# Designing an antibody against a Novosphingobium DUF4402 domain-containing protein

Target, a DUF4402 domain-containing protein from Novosphingobium sp.: MSEANRHFDQLEQVKMSKINKISALALSGAALAVAQPAYAQSSVDASVAVVNPLTIGSVLSLSFGDIVPGATAGSVTVDTNDTRTASGVTLASNGTTVRSGVVNLSGAGAATFSVAIGGVGGNPVKLTKSDDDAKSMTVDTFKVRVSTDNTETEQTSSIAGALASGAAALYIGGRLNVGASADLPVGEYSTNHTGGNPIQVTVSYN

Starting antibody Fv, with heavy (HC) and light (LC) chains each numbered sequentially: VH: QVQLVQSGAEVKKPGSSVKVSCKASGGTLSKNIVSWVRQAPGQGLEWMGGIFVVFDKTNYAQKFQGRVTITADESSAYMELSSLRSEDTAVYYCATPSYPVPELVSDYWGQGTLVTVSS VL: DIQMTQSPSTLSASVGDRVTITCRASQNVLKFLAWYQQKPGKAPNLLIYKASTLHTGVPSRFSGSGSGTEFTLTISSLQPDDLATYYCQQVAYGPTFGQGTKVEVK

A model of the two together, with the target as the first chain:
Amino acid sequence: MSEANRHFDQLEQVKMSKINKISALALSGAALAVAQPAYAQSSVDASVAVVNPLTIGSVLSLSFGDIVPGATAGSVTVDTNDTRTASGVTLASNGTTVRSGVVNLSGAGAATFSVAIGGVGGNPVKLTKSDDDAKSMTVDTFKVRVSTDNTETEQTSSIAGALASGAAALYIGGRLNVGASADLPVGEYSTNHTGGNPIQVTVSYN
Amino acid sequence: QVQLVQSGAEVKKPGSSVKVSCKASGGTLSKNIVSWVRQAPGQGLEWMGGIFVVFDKTNYAQKFQGRVTITADESSAYMELSSLRSEDTAVYYCATPSYPVPELVSDYWGQGTLVTVSS
Amino acid sequence: DIQMTQSPSTLSASVGDRVTITCRASQNVLKFLAWYQQKPGKAPNLLIYKASTLHTGVPSRFSGSGSGTEFTLTISSLQPDDLATYYCQQVAYGPTFGQGTKVEVK
Repeated sequence: MSEANRHFDQLEQVKMSKINKISALALSGAALAVAQPAYAQSSVDASVAVVNPLTIGSVLSLSFGDIVPGATAGSVTVDTNDTRTASGVTLASNGTTVRSGVVNLSGAGAATFSVAIGGVGGNPVKLTKSDDDAKSMTVDTFKVRVSTDNTETEQTSSIAGALASGAAALYIGGRLNVGASADLPVGEYSTNHTGGNPIQVTVSYN
Repeated sequence: QVQLVQSGAEVKKPGSSVKVSCKASGGTLSKNIVSWVRQAPGQGLEWMGGIFVVFDKTNYAQKFQGRVTITADESSAYMELSSLRSEDTAVYYCATPSYPVPELVSDYWGQGTLVTVSS
Repeated sequence: DIQMTQSPSTLSASVGDRVTITCRASQNVLKFLAWYQQKPGKAPNLLIYKASTLHTGVPSRFSGSGSGTEFTLTISSLQPDDLATYYCQQVAYGPTFGQGTKVEVK
């Protein structure tokens, strides 16, 4: 594309050089009717493409399921395929679904984009107890899988992706930092409770 | 391991409709795109449409827009094709990816359903 | 729609031959390209996705290459089990298949 334009421009310069040589040869003998241009003109094309915006549609929350904290701090990880593992925490099954987060993206055809996952305002992602916001857990170590490639990547910087048919899904996993049982009363913890800080998903075209 | 089992062969008259079912076993369809692909006798493969099941979000090939309806739940997908013509005689497949195969590419395929449209 | 054109439409080869099938897209599809094998009366089998990633369980004699508008499926040493029709599929846009390449024994 741009190489073809450079070749065309080079060809025009060669044409003008050849005209100058003809004029120079004509001047060596006698006055010739070969006219030099009074001025130079060229045209430059301009173009623009209007594209669909990159938007976030439907979402599903990241869920770590039911857990029993240990006597000392530990962690629970949910990967992008809904698989849960733990260190120092007992995993339970009492009706709560374990699930990676899911984000639906829409945009231009096969356009590429970047994804950044973090807490709102650059603050940690934080789950608070429904009736006591002094009780909390944080989430870090995010993992992302873009449906159009399906490679799971741990986020250390922004994650690259591409849309297919103007769409993609993002699957989001993470690590829940679980304090000792003495510090974590029984109850529901969520980023959506008072004092919580949700996962912020930022996407942009490249 | 997901298996996709489709409904049996059908013979239809021009102008009628057909609904082909696709039942998943050994897994769920919920976080997958389920595609419908057809193949006329002696011809190539033709993508008709698909559904991202968890969000109930459909996308149809332009050729079939207005004649095809795709629906699904966690265990089954359905494709309905209306205003049938003899050119719609084909084997109809449901198909879906499994991790790590990306969306719209499919590694699991139903056995196919022959739909014959004849007067 | 994105038109996918395969070459050749039919290919005759002997067991042991290196077989090359080309797929051309009418516009840039990046690496969103898959290859399938289909035997008569059977559903397609996925061989390659993302232009060059070999699907689990597919023999290593199959390989894929290319990006953008031109893609190649290669069988390094044709086996009797490889006699089939091969399809490319782009998924960068509304998915479309090539017309197919039938590989036959000479």

All structures and effects on binding here are computed predictions, not measurements.

## Mutant 1: HC K31→R and HC E103→I

HC K31 forms a salt bridge with target D82 and hydrogen-bonds to S100 and Y171. HC E103 contacts target S147 and T148. How might HC K31→R with HC E103→I affect complex formation?

Prediction: Complex formation is strongly favoured over the start, and this mutant becomes the running best.

Arginine keeps those polar links despite nearing the positively charged target R99. Isoleucine gives up a hydrogen bond to target S147 but retains the backbone pairing. Shedding a negative charge near target D149 may help, though neither substitution can be credited alone.

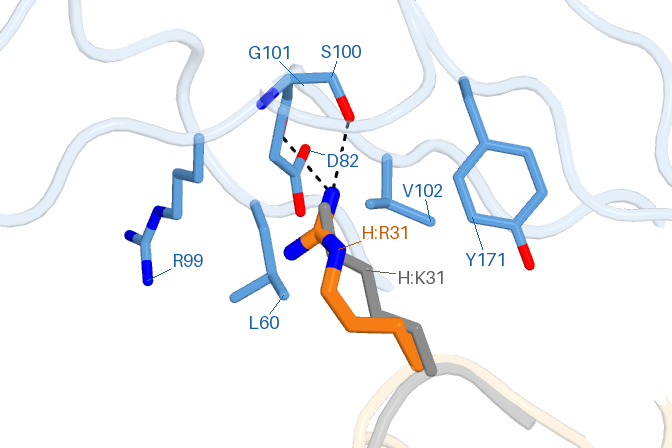
HC K31→R, with the old side chain gray, the new one orange and target residues, including D82, R99, S100 and Y171, blue. Throughout, dashed lines are the polar contacts of just the one model drawn; only those that persist from model to model count as bonds in the text.

## Mutant 2: HC L104→Y and LC L30→K

HC L104 grazes target A164, and LC L30 grazes target A110. With tyrosine and lysine in their respective places, is the antibody expected to hold on more tightly?

Prediction: Seemingly not; its grip stays similar, and the running best stands.

Tyrosine rests against target A164, and lysine hydrogen-bonds to the target A110 backbone. These added contacts bring no evident net benefit.

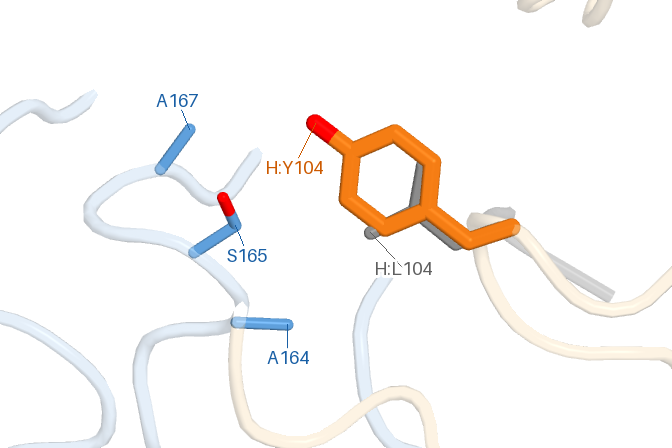
HC L104→Y beside target A164, S165 and A167.

## Mutant 3: HC P100→G and LC V91→I

HC P100 only brushes target D149 and N150, as LC V91 does target A164. Could you say whether HC P100→G with LC V91→I favours predicted binding?

Prediction: Yes, the pair is favourable, and both substitutions carry forward.

HC G100 and HC S98 now hydrogen-bond through their backbones to target N150. LC I91 sits against target A164 and bonds through its backbone to S165. Glycine may let its loop settle closer, although the gain could come from either substitution.

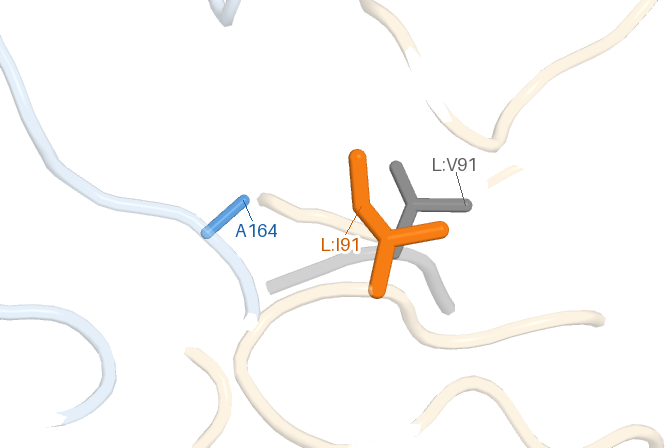
LC V91→I beside target A164.

## Mutant 4: HC Y99→N and LC F32→L

HC Y99 lies against target R145, T151 and E152, and LC F32 against target A110, T148 and A162. What might HC Y99→N with LC F32→L do to complex formation?

Prediction: Complex formation is strongly disfavoured, and both rings stay.

Both replacements make only glancing contact, and the hydrogen bond to the target E152 backbone disappears. The smaller side chains probably cannot cover the same surfaces.

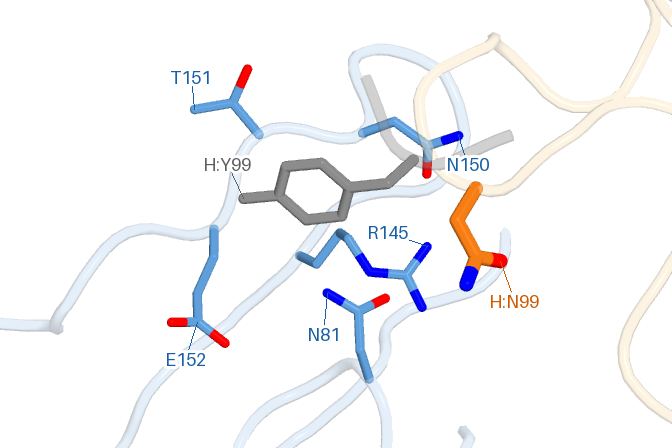
HC Y99→N among target N81, R145, N150, T151 and E152.

## Mutant 5: HC F55→W and HC S98→V

HC F55 nestles among target S58, V59, L60, V102 and N104, while the HC S98 backbone bonds to target N150. Does HC F55→W with HC S98→V tighten the modelled hold?

Prediction: Seemingly not; the grip loosens greatly, and neither substitution is kept.

No reliable bound arrangement emerges, so contacts cannot explain the result. Crowding by the larger ring or the branched valine is one possibility.

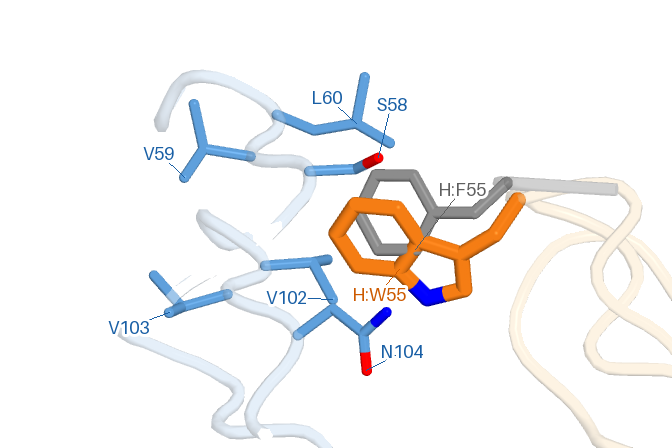
HC F55→W with target S58, V59, L60, V102 and N104.

## Mutant 6: LC Y93→P

LC Y93 leans on target G109, and its backbone hydrogen-bonds to target S165. Would you expect proline here to favour binding?

Prediction: No, it is highly unfavourable, and tyrosine remains.

The antibody can no longer be placed on the target with confidence. Proline restricts the backbone and lacks an amide hydrogen, so it may disturb the loop facing target S165.

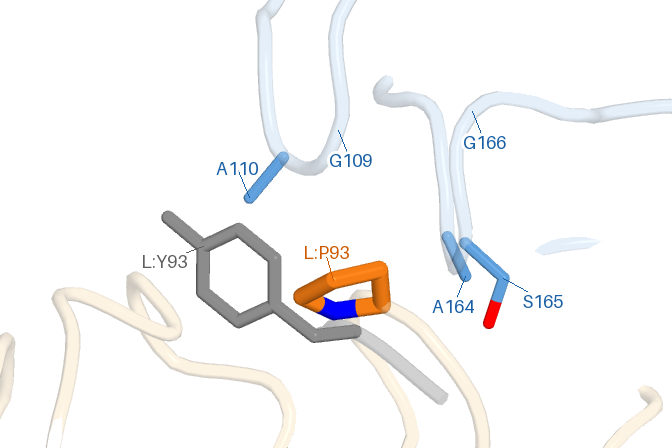
LC Y93→P near target G109, A110 and S165.

## Mutant 7: HC G100→S

HC G100 pairs backbone to backbone with target N150. What outcome do you predict for complex formation with serine here?

Prediction: Complex formation is strongly disfavoured, so glycine stays.

Serine scarcely meets target N150, and HC S98 also loses its bond to that residue, although HC Y99 gains one. Even a small side chain appears to upset the loop's fit.

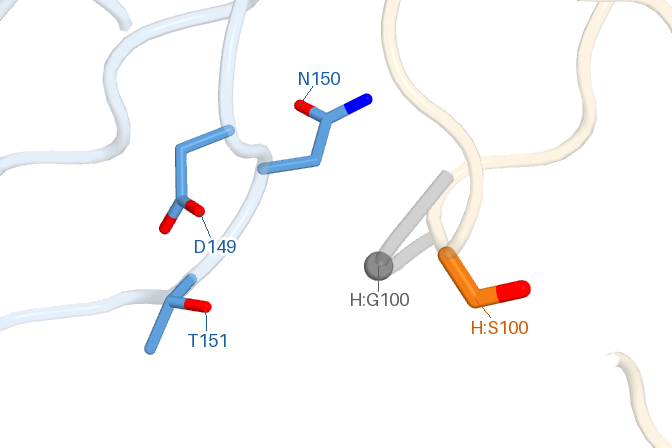
HC G100→S beside target D149, N150 and T151.

## Mutant 8: HC R31→L and HC K57→S

HC R31 makes polar links to target D82, S100 and Y171, while HC K57 skims target N104. Is the mutant with HC R31→L and HC K57→S expected to grip more tightly?

Prediction: Seemingly not; its grip loosens, and the running best is unchanged.

Leucine contacts target N81 and Y171 but loses the D82 salt bridge and S100 hydrogen bonds. Serine finds no lasting partner. The lost polar links are a plausible cause, though the two substitutions are not separated.

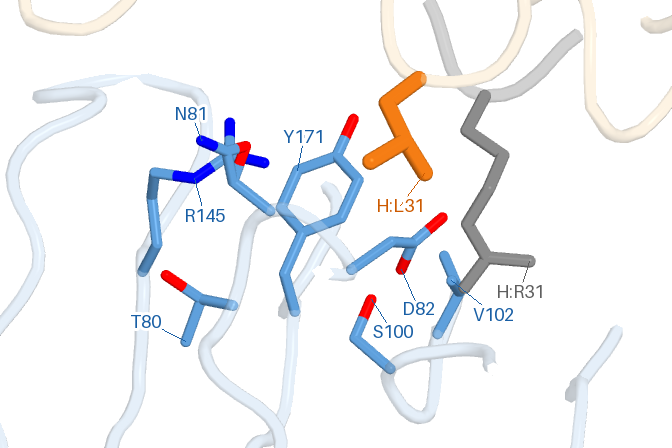
HC R31→L among target N81, D82, S100 and Y171.

## Mutant 9: HC V101→A and LC G94→P

The HC V101 backbone bonds to target N150, and LC G94 just reaches target S165. Is HC V101→A with LC G94→P a favourable change for predicted binding?

Prediction: No, it is very unfavourable, and both are dropped.

The modelled complex is too uncertain to interpret. Proline might distort its loop, or alanine might give its own loop less support.

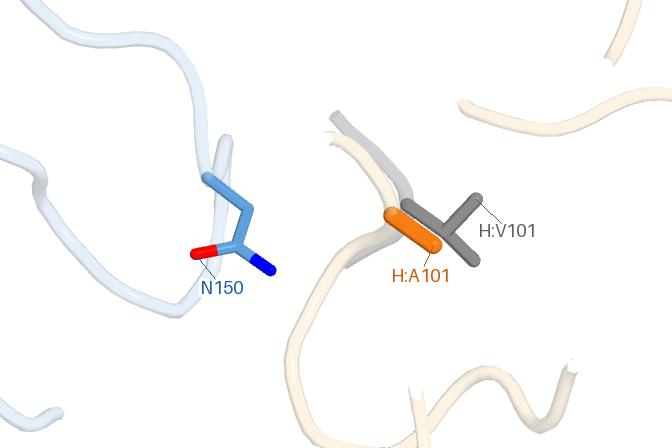
HC V101→A beside target N150.

## Mutant 10: HC F55→V

HC F55 spans target strand residues S58, V59, L60, V102 and N104. How might valine here change complex formation?

Prediction: Complex formation is disfavoured, and phenylalanine is retained.

Of that patch, valine reaches only target S58. It is hydrophobic too, but probably too short to bury target L60 and V102.

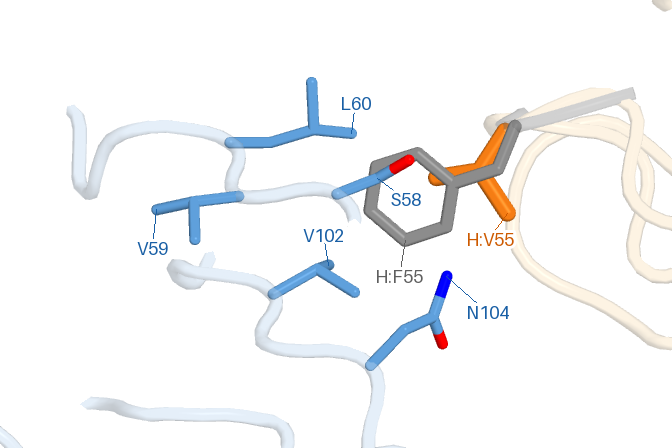
HC F55→V facing target S58, V59, L60, V102 and N104.

## Mutant 11: HC P97→T and HC G100→V

HC P97 lightly touches target N150, the backbone partner of HC G100. Does HC P97→T with HC G100→V give a firmer predicted hold?

Prediction: Seemingly not; the grip weakens sharply, and the pair is set aside.

There is no dependable bound structure to inspect. Given the serine result, valine at HC 100 is a reasonable suspect, but losing the proline may also matter.

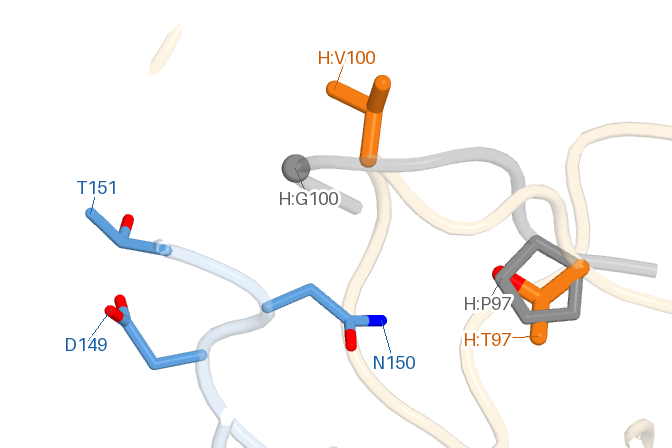
HC G100→V and HC P97→T near target D149, N150 and T151.

## Mutant 12: LC L30→K

LC L30 makes only marginal contact with target A110. Could you say whether lysine, this time alone, favours predicted binding?

Prediction: Yes, it is favourable, and it joins the running best.

Lysine lies against target A110 and hydrogen-bonds to its backbone, while LC F32 loses contact with target T148. A long side chain ending in a hydrogen-bond donor seems to suit this spot. In mutant 2, HC L104→Y may have masked the benefit, or the benefit may depend on the substitutions adopted since.

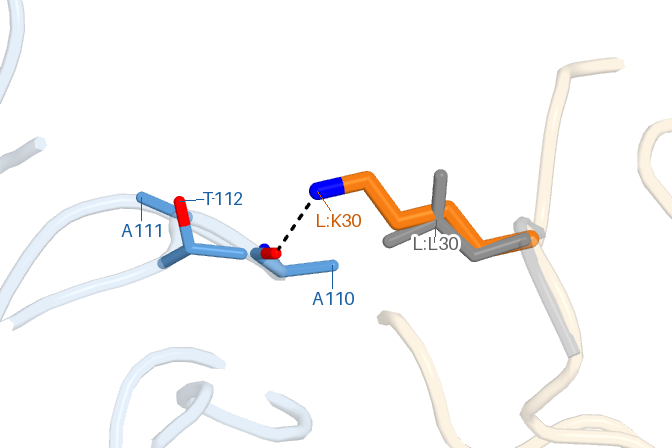
LC L30→K beside target A110, A111 and T112.

## Mutant 13: LC K50→L

LC K50 forms a salt bridge with target D149. What do you predict leucine here does to complex formation?

Prediction: Complex formation is disfavoured, so lysine stays.

Leucine still sits against target D149, but nonpolar contact presumably cannot replace the charge pairing.

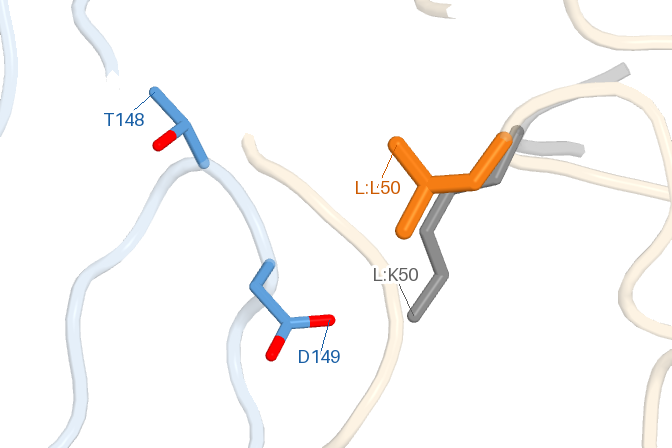
LC K50→L beside target T148 and D149.

## Mutant 14: HC P102→V and HC L104→N

HC P102 rests on target T148, while HC L104 brushes target A164 and S165. Does HC P102→V with HC L104→N strengthen the modelled grip?

Prediction: Seemingly not; it loosens greatly, and neither substitution carries forward.

Valine contacts target T148 and D149, and asparagine grazes target S165. Elsewhere, HC S98 loses its bond to target N150, and HC Y99 its contact with target T151. This suggests a shifted loop, perhaps from losing proline's rigidity or leucine's support.

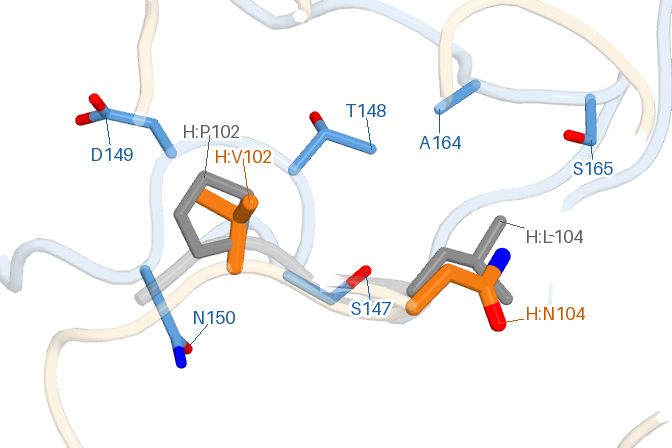
HC P102→V and HC L104→N near target T148, D149, A164 and S165.

## Mutant 15: LC K50→N

LC K50 offers its positive charge to target D149. Would you expect asparagine, polar but neutral, to favour binding?

Prediction: No, it is strongly unfavourable, and lysine is kept.

Asparagine hardly reaches target T148 and D149, and other antibody residues lose packing against target T148, T151 and A164. It may cost more than leucine because it supplies neither charge nor close contact.

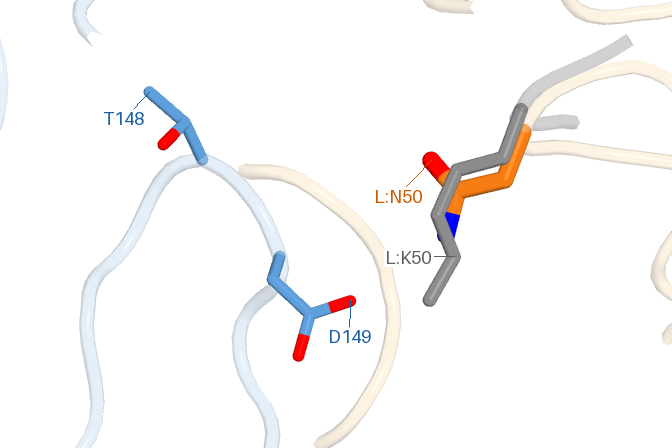
LC K50→N beside target T148 and D149.

## Mutant 16: HC Y99→W and HC G100→L

HC Y99 contacts target N81, R145, T151 and E152, while HC G100 bonds to target N150. How might HC Y99→W with HC G100→L affect complex formation?

Prediction: Complex formation is strongly disfavoured, and the running best stands.

Tryptophan keeps target N81 and R145 and gains a backbone bond to N150, but loses T151 and E152. HC positions 98 and 100 both lose their bonds to target N150. This fits a need for glycine, though tryptophan may share the blame.

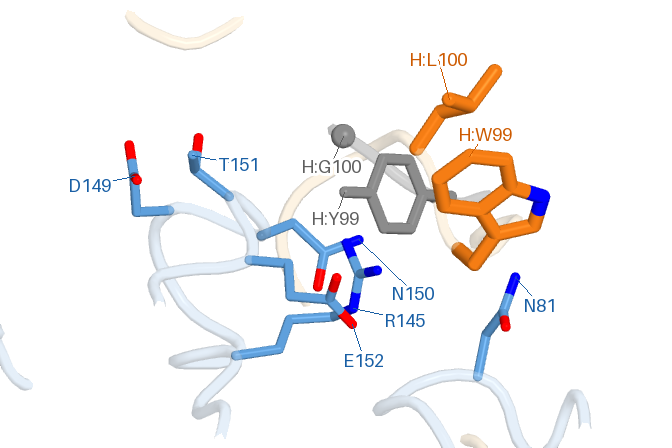
HC Y99→W and HC G100→L among target N81, R145, N150 and E152.

## The final design and what the target wants

The best design overall is mutant 12: VH: QVQLVQSGAEVKKPGSSVKVSCKASGGTLSRNIVSWVRQAPGQGLEWMGGIFVVFDKTNYAQKFQGRVTITADESSAYMELSSLRSEDTAVYYCATPSYGVPILVSDYWGQGTLVTVSS VL: DIQMTQSPSTLSASVGDRVTITCRASQNVKKFLAWYQQKPGKAPNLLIYKASTLHTGVPSRFSGSGSGTEFTLTISSLQPDDLATYYCQQIAYGPTFGQGTKVEVK

It carries HC K31→R, HC P100→G, HC E103→I, LC L30→K and LC V91→I. It is predicted to bind far better than the start, with moderate confidence in the modelled interface.

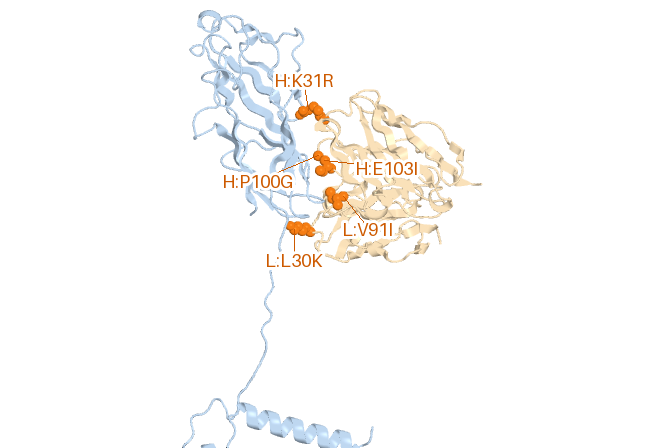
The whole final complex, with the target pale blue, the antibody pale orange and side chains that differ from the start as orange spheres.

The predictions favour a third HC loop whose backbone hydrogen-bonds to target S147 and N150. Glycine at HC 100 has the clearest support. HC Y99, HC P102 and HC I103 supply packing around it, although each is tested only in paired substitutions.

Around this loop, they favour positive side chains facing the target's aspartates: LC K50 at D149 and, less directly shown, HC R31 at D82. They also favour phenylalanine at HC 55 over target L60 and V102, and lysine at LC 30 reaching the target A110 backbone. Aromatic LC F32 and LC Y93 and hydrophobic LC I91 complete the packing, with the backbone of LC 91 to 93 bonding to target S165.

They argue against adding a side chain at HC 100, removing either salt bridge, shrinking the contacting rings or placing proline at LC 93. Bulk alone is no guide either, since both paired mutants that introduce tryptophan are predicted to bind far worse.